User: How does a small protein grip a strand that offers backbone hydrogen bonds but mixes acidic side chains, hydrophobic ones and bare glycines? That is the site on my target, a FAS1-like dehydratase domain-containing protein from Rhodococcus.

Target: MRSVIGTEFASSTSFPVAESDIRRWAMAVHYPEPPPARYWDTSDGHTLTAPPDFNPFAWMTTAGPDPQPGIYDPDKNFKKLGVEGAGLTRQVNGGIEVEYGVPIRAGDVVHSSSNISALTEREGKLGLMLFTTTETIWTNQDGDEVRRTKMTIIRY

Starting 66-residue minibinder: MKRLIRKVQFPVDDEDGDILYIIAWFYDDGEVEIKVYDSKTFTLRPVKIDELDEETLEKLYRLAFN

Structure prediction before any mutation:
Amino acid sequence: MRSVIGTEFASSTSFPVAESDIRRWAMAVHYPEPPPARYWDTSDGHTLTAPPDFNPFAWMTTAGPDPQPGIYDPDKNFKKLGVEGAGLTRQVNGGIEVEYGVPIRAGDVVHSSSNISALTEREGKLGLMLFTTTETIWTNQDGDEVRRTKMTIIRY
Amino acid sequence: MKRLIRKVQFPVDDEDGDILYIIAWFYDDGEVEIKVYDSKTFTLRPVKIDELDEETLEKLYRLAFN
């Protein structure tokens, strides 16, 4: 299982980020207060910038406008990499770490790449616990890192 | 204006065995904000000093300076 660490198991590419996507996001996260006025700055040379937690993939489904319903399989990412899964059926949130790079701007196209960055086994009160850390890296059209997220899921 | 450069969220056990999450925001001027998310009440509150044990502080320090 550790032989798969660092191997990409998923990737995607956003639509170009529209100014309206950024404005709608800002309206939602500040509600009921008005967002900062900068989101409506239309001066020449100004490029609208998304807030730090803006998600350019939030409007996408797994298959675009015709999503396929799926059966949840917590071993799916291992199986994509050609290895046998652990078979553990329960999971809890083990933590999230986010590094913010260059901001997302209107017109950006964001590429996402995901890999398994750590696997740890630990015997606990409820038996075997598997700690899986997934790293997701977002880059823009110029190759600049926009965001790097590590998410740890504890299975048991 | 300071810029957010890192955010972390990790679980800690409270004394009653419930799960709380420490959330920390790290800014480019060196400032760190720390709060607790209580998943039972869906509330975000200031961290209490006794909730920052040595292992938690060491983790936050490492993240702030790496």

Model: The starting design pairs its first strand with that strand: binder I5, K7 and Q9 make backbone hydrogen bonds with target Y100, V98 and I96. Binder R6 and K7 form salt bridges with target E99 and D53, while binder L4 rests against target P52 and Y100. All structures and outcomes here are predicted, with no measured affinity behind them. Each variant is compared with the baseline, the best design so far.

User: What does K2R+V32I do?

Model: It matches the baseline in silico and is not kept. Neither binder position, in the opening loop and third strand respectively, makes lasting contact with the target before or after.

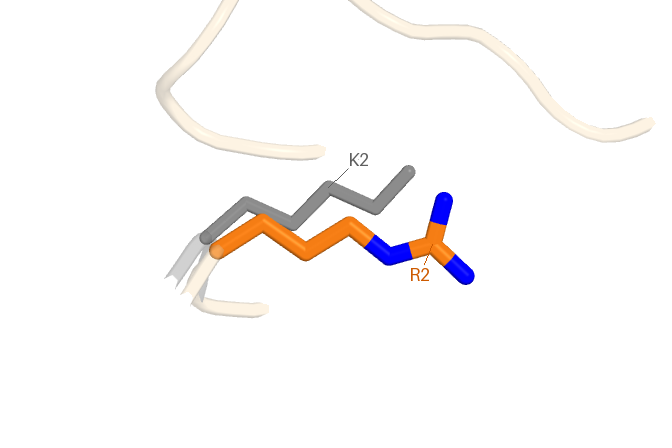
K2R, with the old side chain gray and the new one orange; target residues, blue in close-ups, are too distant to appear. Dashes in these pictures mark polar contacts in a single prediction; the discussion ignores those that don't recur across predictions.

User: And R3E+L4A+R6E+Y21H?

Model: This variant underperforms badly in silico, with no reliable placement on the target. In the baseline, binder R3 grazes target Y100 and G101, and binder Y21 lies against target N93. Glutamate at binder position 6 may repel target E99, and alanine offers less packing surface than L4, but the effects cannot be separated.

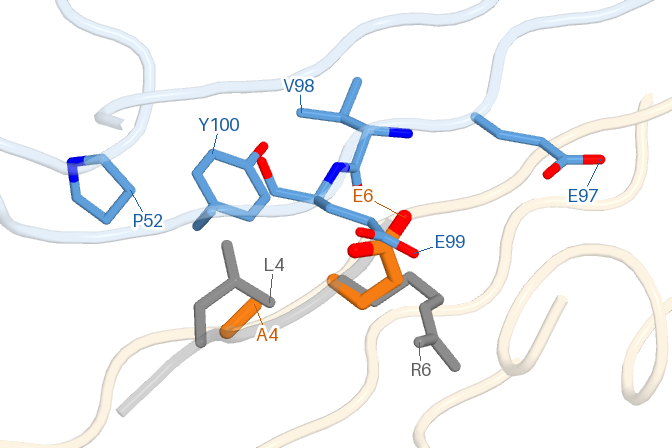
R6E and L4A laid onto the baseline pose, with target P52, E97, E99 and Y100.

User: What about L4I+I5A+R6Q+Q9L?

Model: It also underperforms by a wide margin, and its pose is uncertain. Neutral glutamine cannot replace binder R6's salt bridge with target E99. Binder I5 and Q9 bond through their backbones, which the replacements could still do, although alanine favors a strand less than isoleucine does.

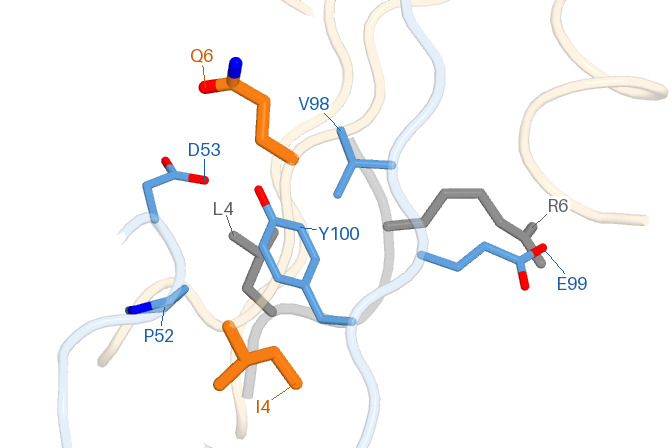
R6Q and L4I laid onto the baseline pose, near target P52, E99 and Y100.

User: How does L4W+R6M+K7N+Y21K fare?

Model: It falls far below the baseline in silico, and no dependable complex emerges. The binder gives up the positive charges that pair with target E99 and D53, while tryptophan may crowd target P52 and Y100. Any of these changes could contribute.

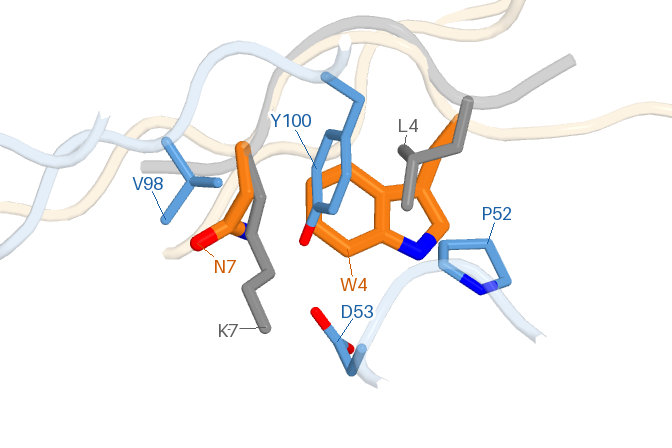
L4W and K7N on the baseline pose, with target P52, D53, V98 and Y100.

User: What happens with L4W+R6E+V8L+K59E?

Model: The variant underperforms heavily, leaving no trustworthy pose to inspect. In the baseline, binder V8 leans on target E97, which K59 in the binder's helix just brushes. New glutamates at positions 6 and 59 would bring negative charge toward target E99 and E97, a plausible source of repulsion.

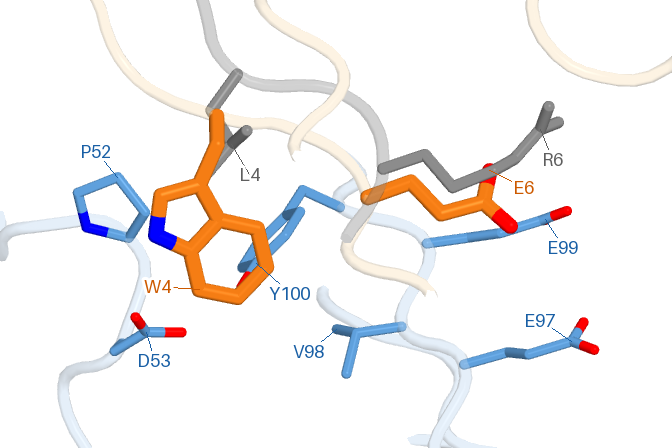
L4W and R6E on the baseline pose, beside target P52, E97, E99 and Y100.

User: And L4P+K7Y+V8E+I49L?

Model: It comes out about level in silico, so the baseline stays. Binder P4 preserves the packing on target P52 and Y100. Binder Y7 loses the salt bridge with target D53, but keeps its backbone bond and packs against target I96 and V98. Binder E8 puts like charge beside target E97, and position 49 stays out of contact. Binder Q9 and Y21 gain hydrogen bonds to target N93, so gains may offset losses.

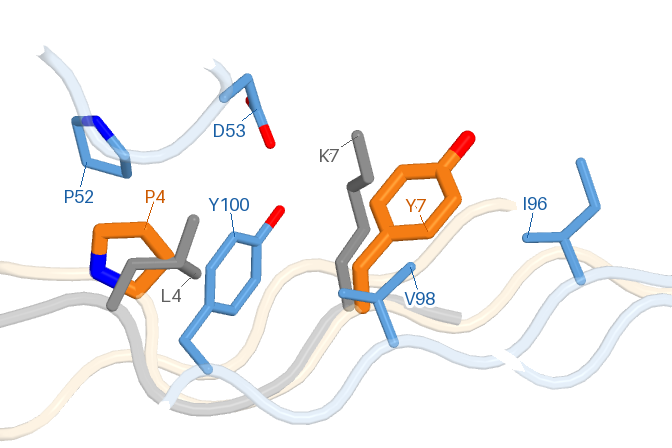
K7Y and L4P with target P52, D53, I96, V98 and Y100.

User: What comes of R3I+L4T+Y21L+K59R?

Model: It underperforms severely in silico and cannot be placed with confidence, even with binder R6 and K7 intact. Threonine is smaller and more polar than L4, so it may suit target P52 and Y100 less well. The binder also loses the ring that lies against target N93.

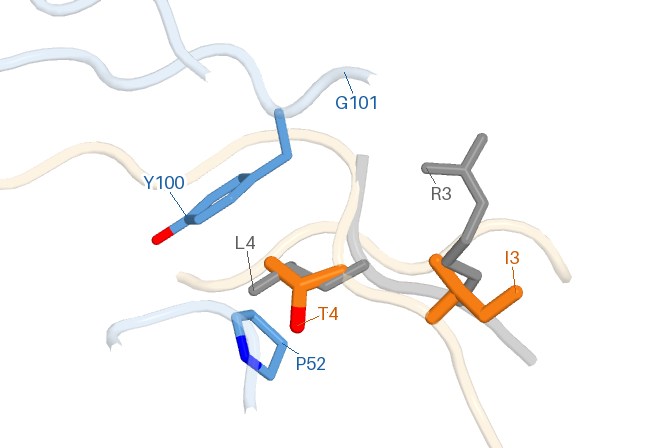
L4T and R3I near target P52, Y100 and G101.

User: How about K7R+V8I+Q9E+R62A?

Model: This one outperforms in silico and becomes the baseline. Binder R7 keeps lysine's backbone bond, packing and salt bridge with target D53, and adds a hydrogen bond to target Y100, plausibly because arginine's broad guanidinium group can serve several partners. Binder E9 now packs against target I96, and binder R6 gains a salt bridge with target E97. Binder I8 leaves E97 and only skims target I96, while helix position 62 has no stable contact either way. No single substitution can claim the gain.

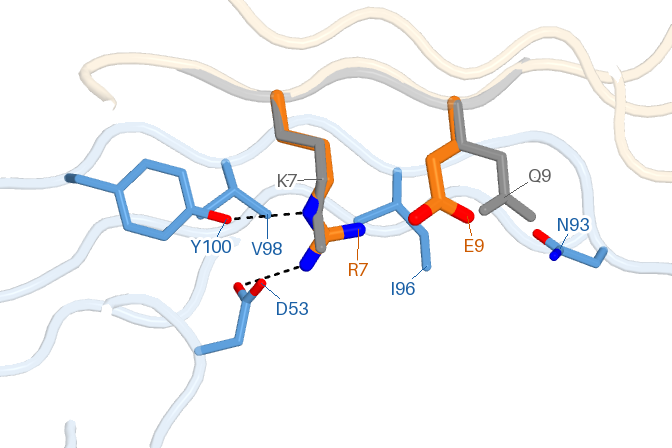
K7R and Q9E with target D53, N93, I96, V98 and Y100.

User: What does M1S+Y21E+R45E+L63M do?

Model: It outperforms the baseline in silico, and all four substitutions carry forward. On the binder's second strand, E21 hydrogen-bonds to target N93, where tyrosine only packed. In the helix, L63 scarcely reaches target E97, whereas M63 settles on target G95; a flexible methionine may suit the space a glycine leaves open. Binder I8 gains packing on target E97, while binder E9 and P11 lose theirs on target I96 and G94. Positions 1 and 45 stay off the interface.

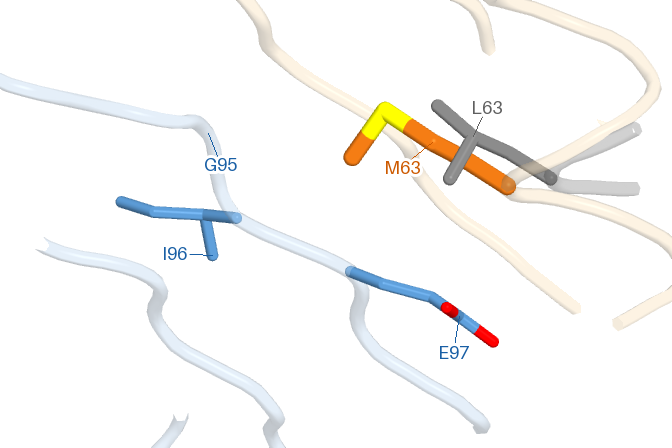
L63M beside target G95, I96 and E97.

User: And I5T+R6M+R7G+I8M?

Model: It underperforms drastically in silico, with no convincing pose. The binder loses the arginines that pair with target D53, E97 and E99. Glycine also removes the side chain lying on target V98 and Y100, and may loosen the pairing strand.

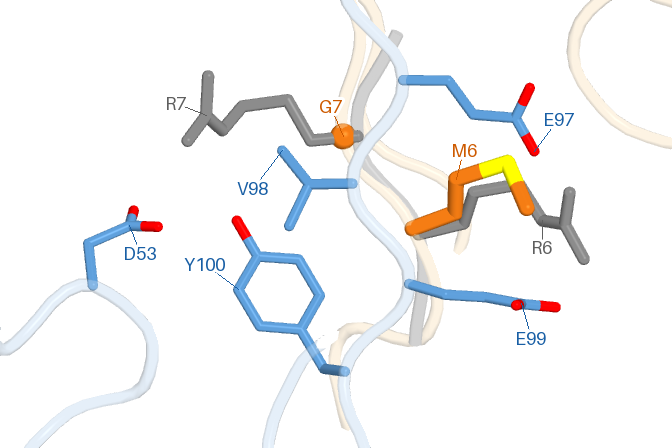
R7G and R6M laid onto the baseline pose, with target D53, E97, E99 and Y100.

User: What about R3K+R6Y?

Model: The pair underperforms in silico. Binder Y6 lies across target E97, V98 and E99 and hydrogen-bonds to E97, but cannot form arginine's salt bridges. Binder R3, which in this baseline hydrogen-bonds to the backbone of target G101, becomes a lysine that hardly touches it. Extra packing apparently fails to repay these losses.

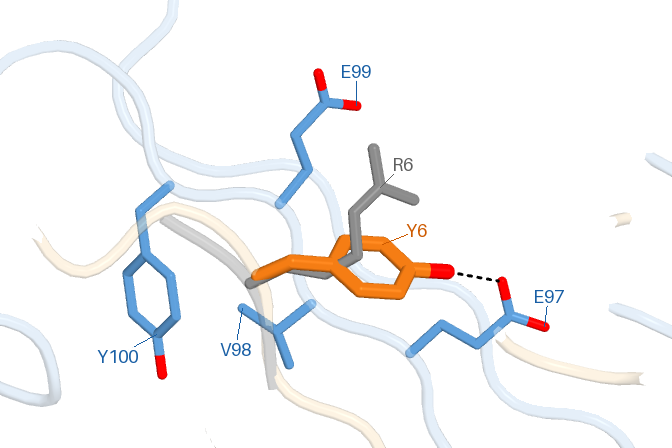
R6Y with target E97, V98, E99 and Y100.

User: How does R3W+L4F+R6Y+I8A compare?

Model: It trails far behind in silico, and its placement is unresolved. Beyond removing the same arginines, it shrinks binder I8, which packs on target E97, and puts a rigid ring where L4 meets target P52 and Y100. Poorer fit may compound the lost charge.

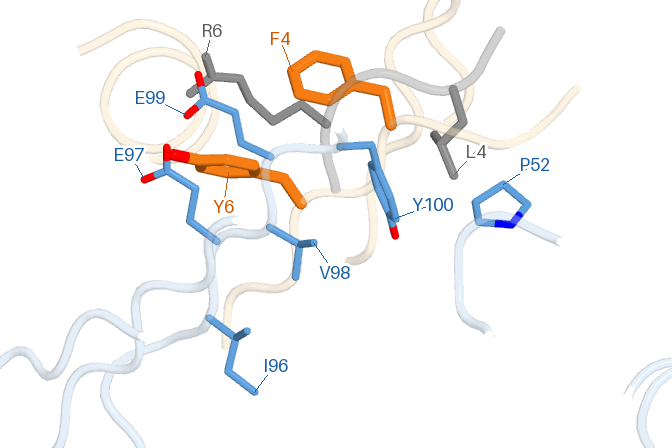
R6Y and L4F on the baseline pose, near target P52, E97, E99 and Y100.

User: What happens with I5Y+R6Y+I8M+E21Q?

Model: In silico, it underperforms. Binder Y5 retains the backbone bond with target Y100, but Y6 again trades salt bridges for neutral contacts. Binder M8 makes only glancing contact with the target strand, Q21 loses the hydrogen bond to target N93, and M63 leaves target G95. The cost may be spread along the interface.

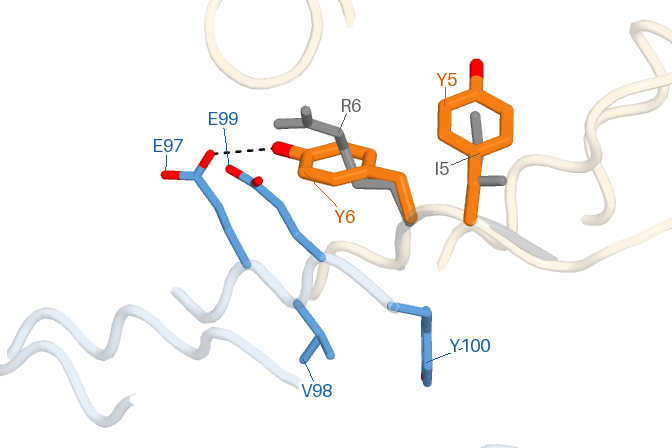
R6Y and I5Y beside target E97, V98, E99 and Y100.

User: And R6Y+R7W+E9A+E21Q?

Model: This variant underperforms greatly in silico. Binder W7 and A9 keep their backbone bonds, and W7 still hydrogen-bonds to target Y100, yet the salt bridges with target D53, E97 and E99 disappear. Binder Q21 barely reaches target N93, and binder L4 and M63 slip off target P52 and G95. Strand pairing alone seems insufficient.

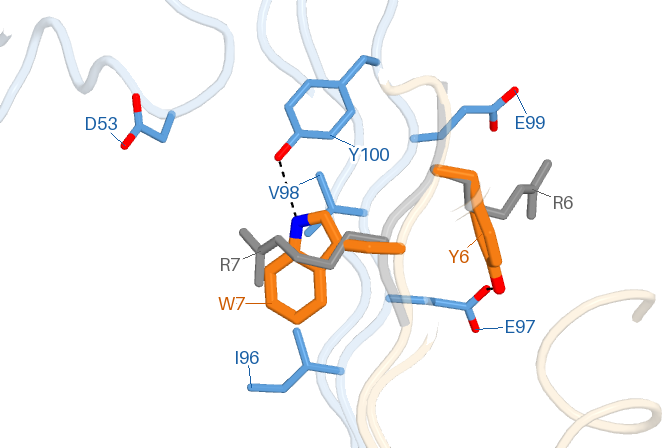
R7W and R6Y with target D53 and I96 through Y100.

User: What comes of R3M+R6Y+E9H+E21M?

Model: It underperforms by a large margin. Binder H9 keeps its backbone bond and packs against target I96, but the methionines at 3 and 21 lose the hydrogen bonds to target G101 and N93. Binder Y6 behaves as before, and M63 shifts from target G95 to E97. Losing polar anchors at both ends of the site probably adds to the cost.

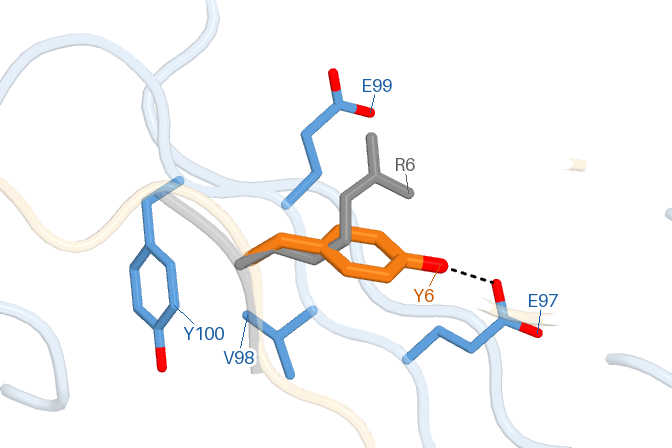
R6Y against target E97, V98, E99 and Y100.

User: How about L60Y+Y61K?

Model: It outperforms in silico and takes over as the baseline. The contacts do not explain why: neither helix position steadily touches the target before or after, and binder R6 actually loses its packing and salt bridge with target E99, keeping E97 as its partner.

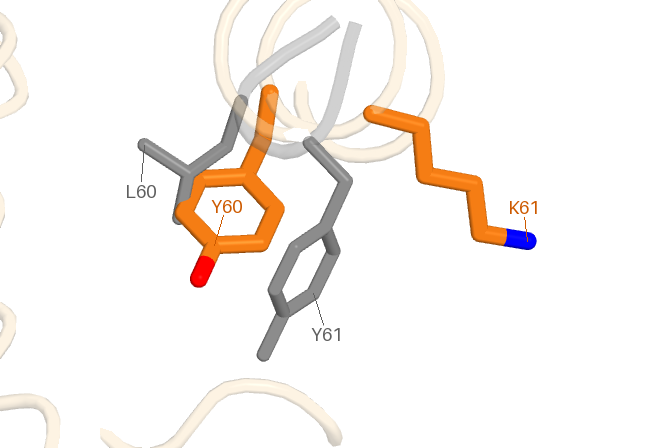
L60Y and Y61K, with no target residue near enough to be drawn.

User: What does R6H+I8V+E9P+E21M do?

Model: It underperforms sharply in silico, without a credible pose. Proline lacks the amide hydrogen used in strand pairing, so it may disrupt the backbone bonding to target I96. Mostly neutral histidine is a poor salt-bridge partner for target E97, and methionine is unlikely to reproduce binder E21's hydrogen bond to target N93.

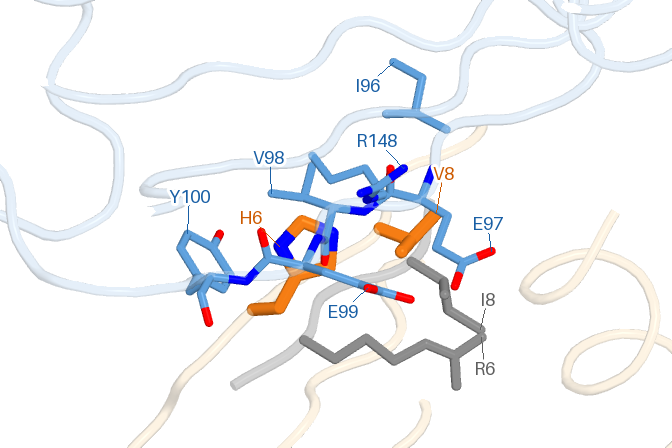
R6H and I8V laid onto the baseline pose, with target I96 through Y100 and R148.

User: Which design is best overall, and what does this target want?

Model: The best combines K7R+V8I+Q9E+R62A, M1S+Y21E+R45E+L63M and L60Y+Y61K. It far outperforms the start in silico, with a confidently predicted interface.

Its sequence: SKRLIRRIEFPVDDEDGDILEIIAWFYDDGEVEIKVYDSKTFTLEPVKIDELDEETLEKYKAMAFN

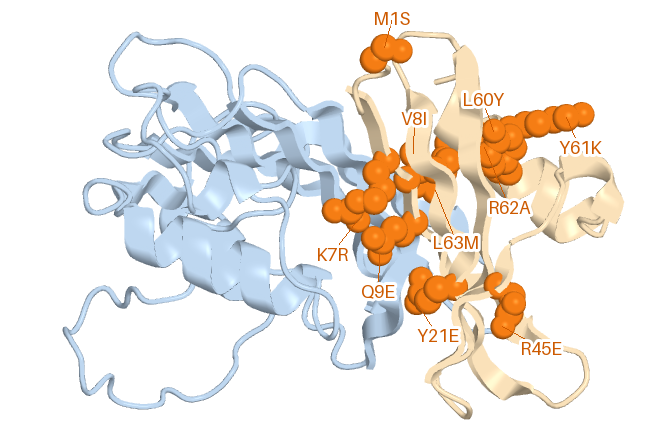
The final complex, with the target pale blue, the binder pale orange and side chains that differ from the start as orange spheres.

The predictions favor a binder strand whose positions 5, 7 and 9 pair with the backbone of target Y100, V98 and I96. They favor arginine at binder position 6, facing target E97: every variant replacing it underperforms, though none changes it alone. Arginine at 7 reaches both target D53 and Y100, although one variant with tyrosine there holds level with the starting design.

Around that core, the favored binder has leucine at 4 against target P52 and Y100, isoleucine at 8 against target E97, proline at 11 and a hydrogen-bonding glutamate at 21 by target N93, and methionine at 63 over target G95. These preferences are inferred from grouped substitutions. The predictions argue against acidic or neutral residues at 6, glycine or proline at the backbone-paired positions, and giving up several polar contacts at once in exchange for bulk.